Designing a minibinder for an ArsR family regulator

The target is an ArsR family transcriptional regulator from Micrococcaceae.

Target sequence: MTAIFSMTPLRAEILRHLSISGGGVTSGDIGRALSVNYRTVGRHLALLEELGIVEANATEQRQGVHVRYRLNTENMKSAERALAKYLHGK

Starting binder sequence: QNLRNLSREEKIRRAYAAIVLIALGGSHEQIKEMARGYRGYSKEEIKALLEEAAEEAKDPFVKKFYKIAIPEAVELISEALKAQ

Backbone model:
Amino acid sequence: MTAIFSMTPLRAEILRHLSISGGGVTSGDIGRALSVNYRTVGRHLALLEELGIVEANATEQRQGVHVRYRLNTENMKSAERALAKYLHGK
Amino acid sequence: QNLRNLSREEKIRRAYAAIVLIALGGSHEQIKEMARGYRGYSKEEIKALLEEAAEEAKDPFVKKFYKIAIPEAVELISEALKAQ
């Protein structure tokens, strides 16, 4: 493992995991997959949820054991479009 | 290139990209490279520029996104500059 590897931001890894998961996953699921404490994952998910990039499947299923998260693909595309616009000199 | 040499419109475009890069978890190296443009800015000047960019956003979702993301962006840009 190189120093570059240790500097990879967790938030981007969480987003990548959500994009390939297809369905709702818990902070524990993500923590196990990335070998990171689930509370740390939860802090990033809370920010991403506030930003509108991630949705918690909360109201009808939060009475279960765990909150499940998924990407808001429309909002993610909107954020990506803003960055792409800058990269293309727009 | 230092943002001070750019038009206001270009500064705002660079600010949008910086906010999104940080909010989506850009790498330390990406943030460091982007932060070079803010050389010479105080933390207060960085915050003011990012807030001005957020106010210029026309899409309500984008404006809210930028405003929520700014505190972290200000801190990470400032920290990246101190490391250089």

All structures and binding effects described here come from computation rather than measurement.

What does A17Y + V20L, in the binder's first helix, do to the starting design?

Result: The pair is predicted to strengthen binding greatly, and this design becomes the incumbent, the best so far and the basis for further mutations. Ala17 packs against target Tyr86, and Tyr17 also reaches Leu83. Leu20 keeps valine's contact with target Leu83 and adds Ala82. The larger side chains probably cover this hydrophobic patch better, though neither can be credited alone and contacts also shift elsewhere.

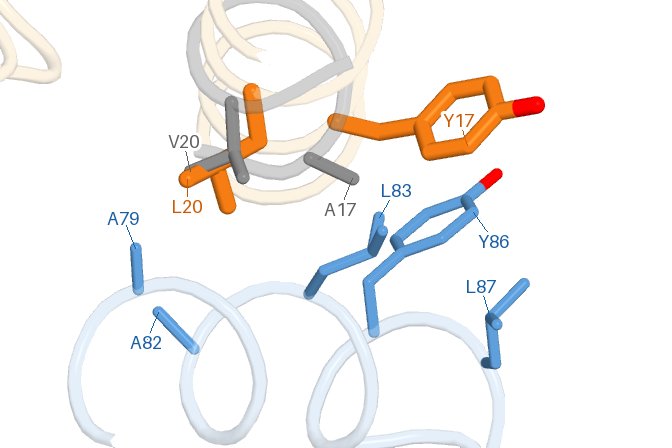
A17Y + V20L, with old side chains in gray, new ones in orange, and target Ala79, Ala82, Leu83, Tyr86 and Leu87 in blue. The close-ups each come from a single predicted structure, whose polar contacts are dashed; the text goes by what most predictions agree on, which may be fewer bonds.

How does A23L, further along that helix, compare?

Result: It is predicted to weaken binding sharply, so the incumbent stays. The backbone of binder Ala23 hydrogen-bonds to target Arg11. The mutant has no reliable bound model, but leucine may be too bulky to permit that close approach.

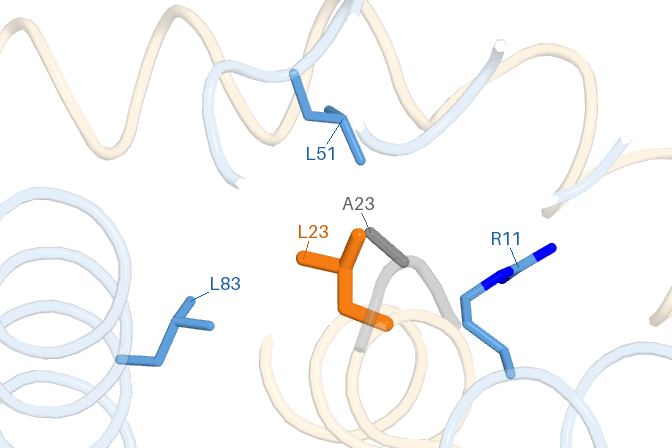
A23L beside target Arg11, Leu51 and Leu83.

What follows from I22K + Y66L, in the first and fourth helices?

Result: Much weaker binding is predicted, and both mutations are dropped. Binder Ile22 only grazes target Thr8 and Arg11, as binder Tyr66 does target Ala82. The new design cannot be placed confidently. Lysine might repel Arg11, or either mutation might disturb the binder's fold.

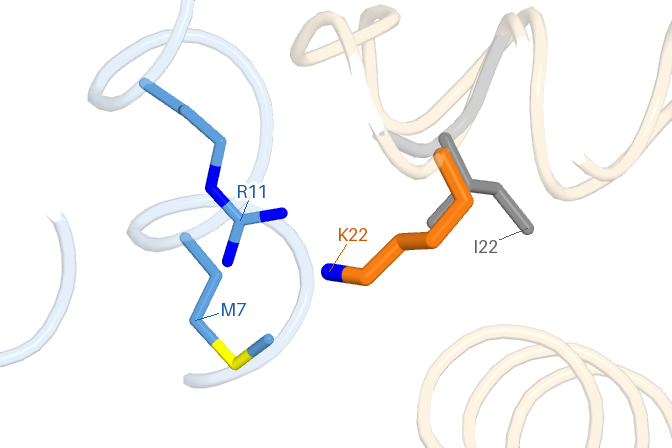
I22K with target Met7 and Arg11.

What is the effect of L24A, at the end of the first helix?

Result: This mutation is predicted to weaken binding greatly and is set aside. Binder Leu24 rests against target Met76 and Ala79. Alanine probably leaves a hydrophobic gap, although its complex is too uncertain to show this.

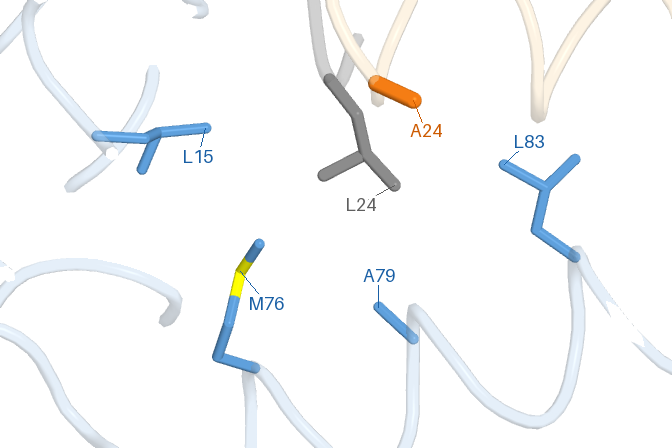
L24A among target Leu15, Met76, Ala79 and Leu83.

How does the charge reversal E79K in the fourth helix fare?

Result: It is predicted to weaken binding, and the incumbent stands. Binder Glu79 lies against target Ile4 and Phe5, whereas lysine finds no lasting partner. Binder His28, Ile31 and Leu76 also lose contacts with the target's N-terminal loop, suggesting a looser hold on that segment.

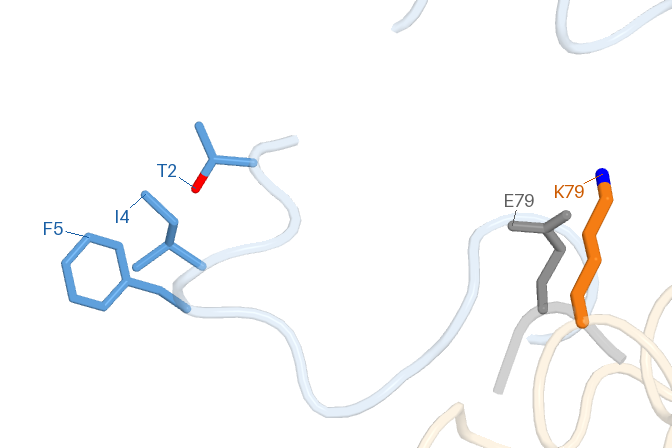
E79K near target Thr2, Ile4 and Phe5.

What happens with E72G, in the same helix?

Result: The prediction is a large weakening of binding, so Glu72 stays. This binder glutamate forms a salt bridge with target Arg11. The mutant yields no dependable complex, plausibly because glycine both removes the charge and destabilizes the helix.

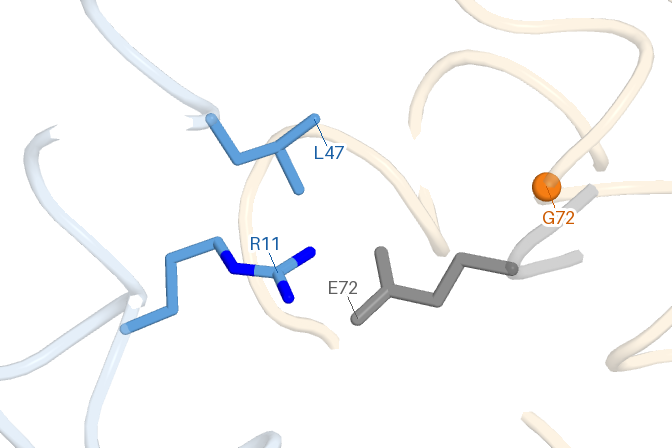
E72G with target Arg11 and Leu47.

What does G25M do in the loop after the first helix?

Result: Methionine is predicted to weaken binding severely and is not kept. Binder Gly25 brushes target Thr8, Pro9, Arg11 and Ala12. The mutant's position is unresolved, but there may be no room for a side chain here.

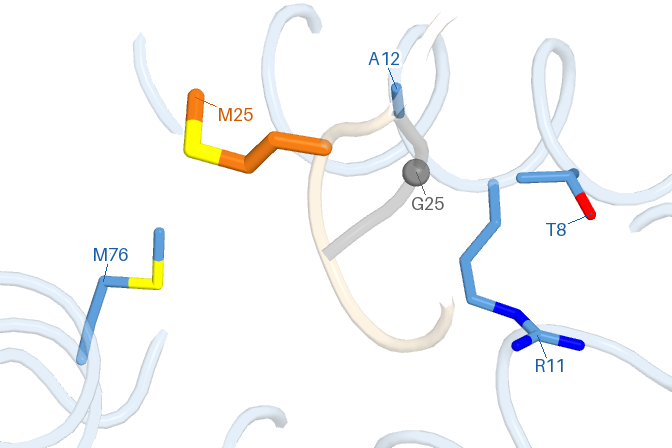
G25M amid target Thr8, Arg11, Ala12 and Met76.

And G26N, at the next loop position?

Result: This too is predicted to weaken binding greatly, leaving the incumbent in place. Binder Gly26 lightly touches target Thr8 and Pro9, and no trustworthy arrangement emerges with asparagine. The turn may depend on glycine's small size or backbone freedom.

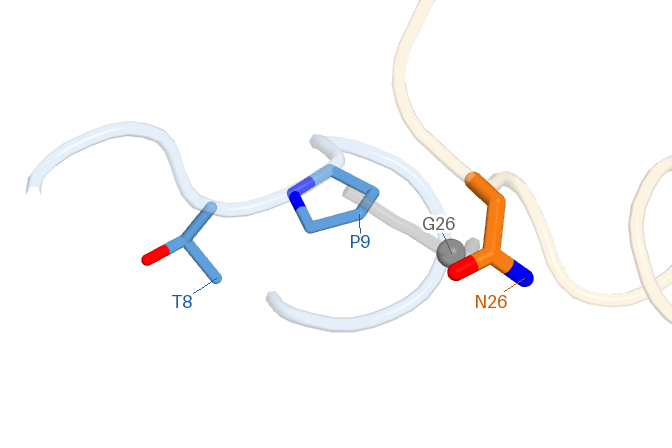
G26N beside target Thr8 and Pro9.

How does Y17I + H28L, spanning the first two helices, perform?

Result: Together they are predicted to weaken binding sharply, and neither is retained. Binder Tyr17 contacts target Leu83 and Tyr86. Binder His28 lies against target Phe5, Ser6 and Pro9, hydrogen-bonding to the backbone of the first two. Losing either set of interactions could matter, and the mutant gives no reliable model to inspect.

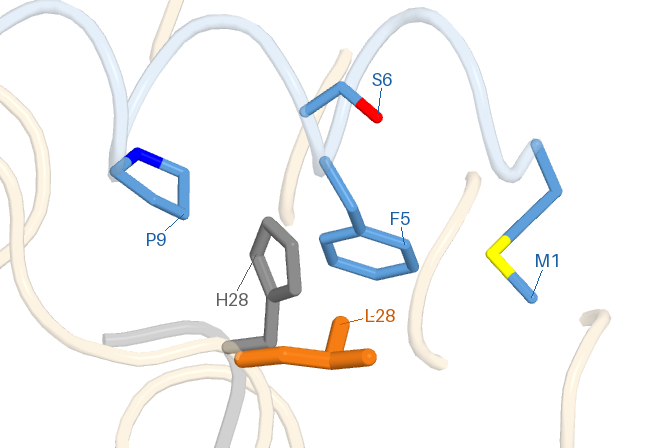
H28L with target Met1, Phe5, Ser6 and Pro9.

What comes of L76V, in the fourth helix?

Result: It is predicted to strengthen binding greatly, making this design the incumbent. Binder Leu76 touches target Ile4 and Phe5. Valine keeps only Ile4, while binder Ile31 picks up Phe5. A shorter hydrophobic side chain may let the target's loop settle better, though the contacts hardly explain so large an effect.

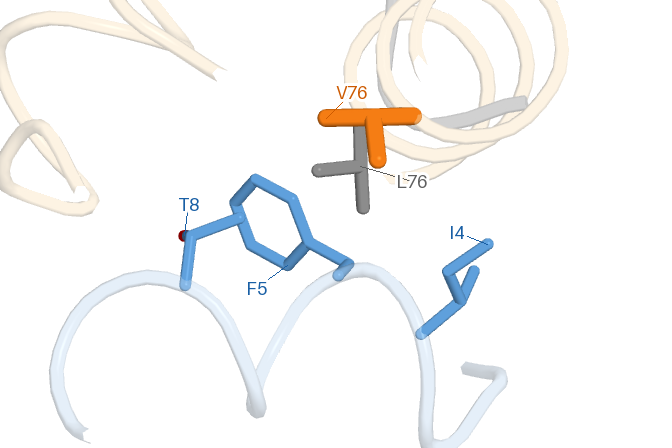
L76V near target Ile4, Phe5 and Thr8.

What does H28I do in the second helix?

Result: Predicted binding is about the same, so the incumbent keeps histidine. Isoleucine preserves the packing against target Phe5 and Pro9 but gives up Ser6, which suggests that the serine contact contributes little.

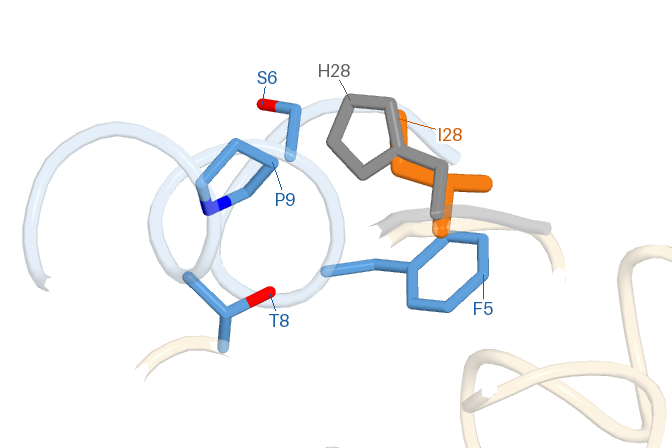
H28I beside target Phe5, Ser6, Thr8 and Pro9.

How does the first helix respond to L24P?

Result: Proline is predicted to weaken binding severely and is discarded. Binder Leu24 contacts target Met76 and Ala79, while the mutant has no credible placement. Proline may distort the helix, but alanine's similar outcome points to the loss of leucine's bulk as a shared cause.

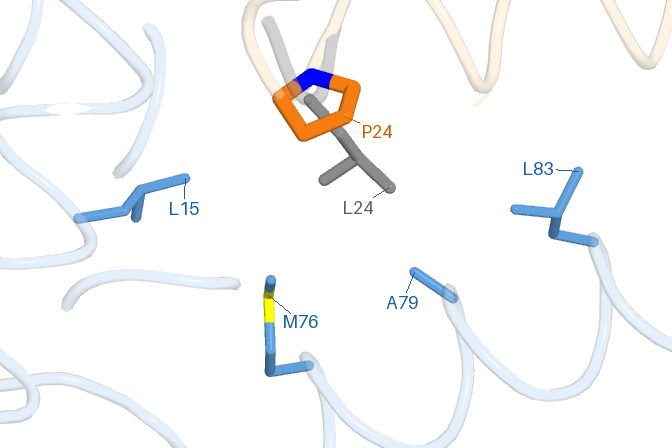
L24P among target Leu15, Met76, Ala79 and Leu83.

What if H28F puts a different ring in the second helix?

Result: Binding is predicted to be essentially unchanged, and the incumbent holds. Of histidine's target partners, phenylalanine retains Phe5 and loses Ser6 and Pro9. Binder Val76 also parts from target Ile4, apparently at little net cost.

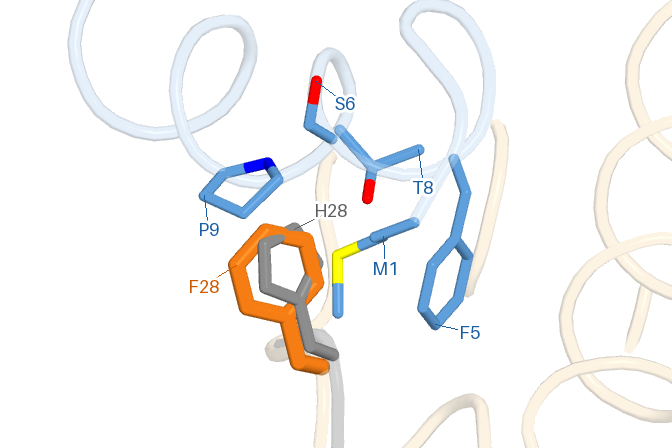
H28F with target Met1, Phe5, Ser6, Thr8 and Pro9.

What about a negative charge there, with H28E?

Result: No appreciable change in binding is predicted, so His28 remains. Glutamate also packs only against target Phe5, and the position seems tolerant of varied chemistry. That casts suspicion on Y17I in the earlier pair, although neither of those mutations is tested alone.

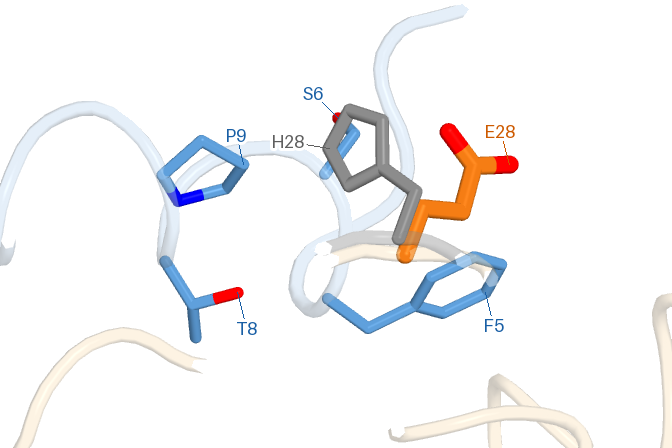
H28E near target Phe5, Ser6, Thr8 and Pro9.

How does I22A, in the first helix, compare with the incumbent?

Result: It is predicted to weaken binding greatly and is rejected. Binder Ile22 only skims target Thr8 and Arg11. Ala22 gains a backbone hydrogen bond to Arg11, but binder Ala23 loses its own, and binder Arg14 loses one to target Tyr86. Other contacts appear, including a backbone hydrogen bond between binder Gly26 and target Thr8. These exchanges do not clearly explain the outcome; isoleucine may support the binder's own fold.

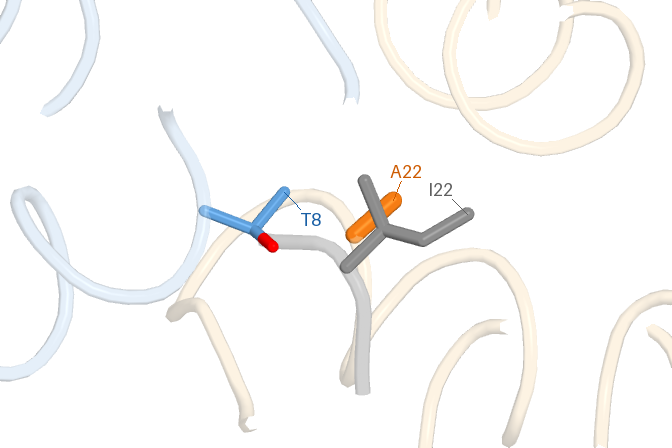
I22A beside target Thr8.

What does Y16Q do, earlier in that helix?

Result: Glutamine is predicted to strengthen binding, and this design takes over as the incumbent. Neither residue has a persistent target contact. Binder Arg14 loses its hydrogen bond to target Tyr86, while binder Ile31 and Val76 lose target Phe5 and Ile4, respectively. The contacts do not account for the gain.

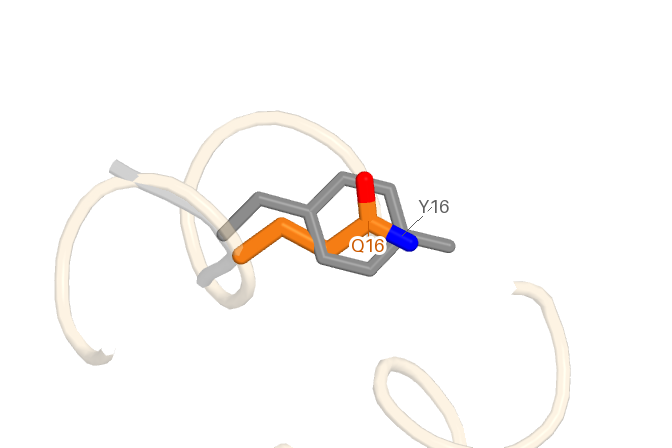
Y16Q, with no target residue near enough to draw.

What is the effect of E72R, in the fourth helix?

Result: It is predicted to weaken binding, so the incumbent keeps Glu72. The salt bridge to target Arg11 gives way to neighboring positive charges. Binder Arg72 packs against target Ile4 and Leu47, and other contacts form with the target's N-terminal loop, while binder Phe65 loses target Ala79. The added packing seems unable to replace the charge pair, which glycine also removes.

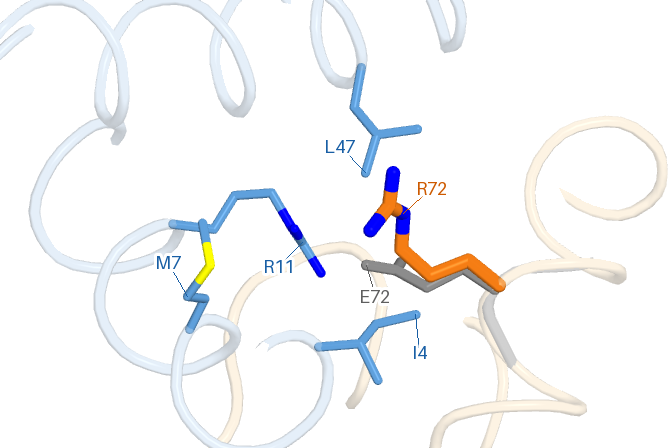
E72R with target Ile4, Met7, Arg11 and Leu47.

The best design overall carries Y16Q + A17Y + V20L + L76V. It has a confidently modelled interface and is predicted to bind much more strongly than the start.

Final binder sequence: QNLRNLSREEKIRRAQYAILLIALGGSHEQIKEMARGYRGYSKEEIKALLEEAAEEAKDPFVKKFYKIAIPEAVEVISEALKAQ

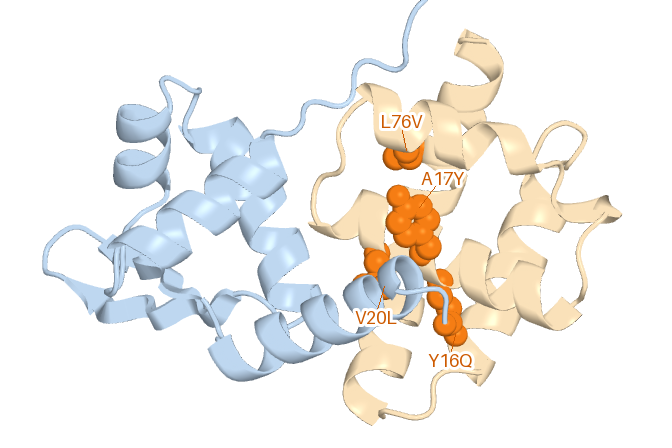
The final complex, with the target in pale blue, the binder in pale orange and side chains that differ from the start as orange spheres.

The predictions favor a binder that covers the target's hydrophobic helical surface from Ala79 to Tyr86 with large side chains, here Tyr17 and Leu20 together, flanked by binder Arg13 and Arg14. Binder Phe61, Phe65 and Ile68 cover the adjoining target patch around Leu51, Ile53 and Asn75, though no alternatives are tested. Target Arg11 is best met by an acidic side chain at binder position 72 and by backbone hydrogen bonds from binder Ile22 and Ala23.

Near that arginine, the favored binder keeps bulky Ile22, small Ala23, and Gly25 and Gly26 in the turn. It also keeps Leu24, even though that residue is not among the final model's main contacts. Toward the target's N-terminal loop, valine is preferred to leucine at binder position 76 and glutamate to lysine at 79, while 28 accepts several chemistries. Away from the interface, glutamine is preferred to tyrosine at 16. The predictions argue against positive charge at binder positions 72 and 79, smaller side chains at 22 and 24, and added bulk at 23, 25 and 26.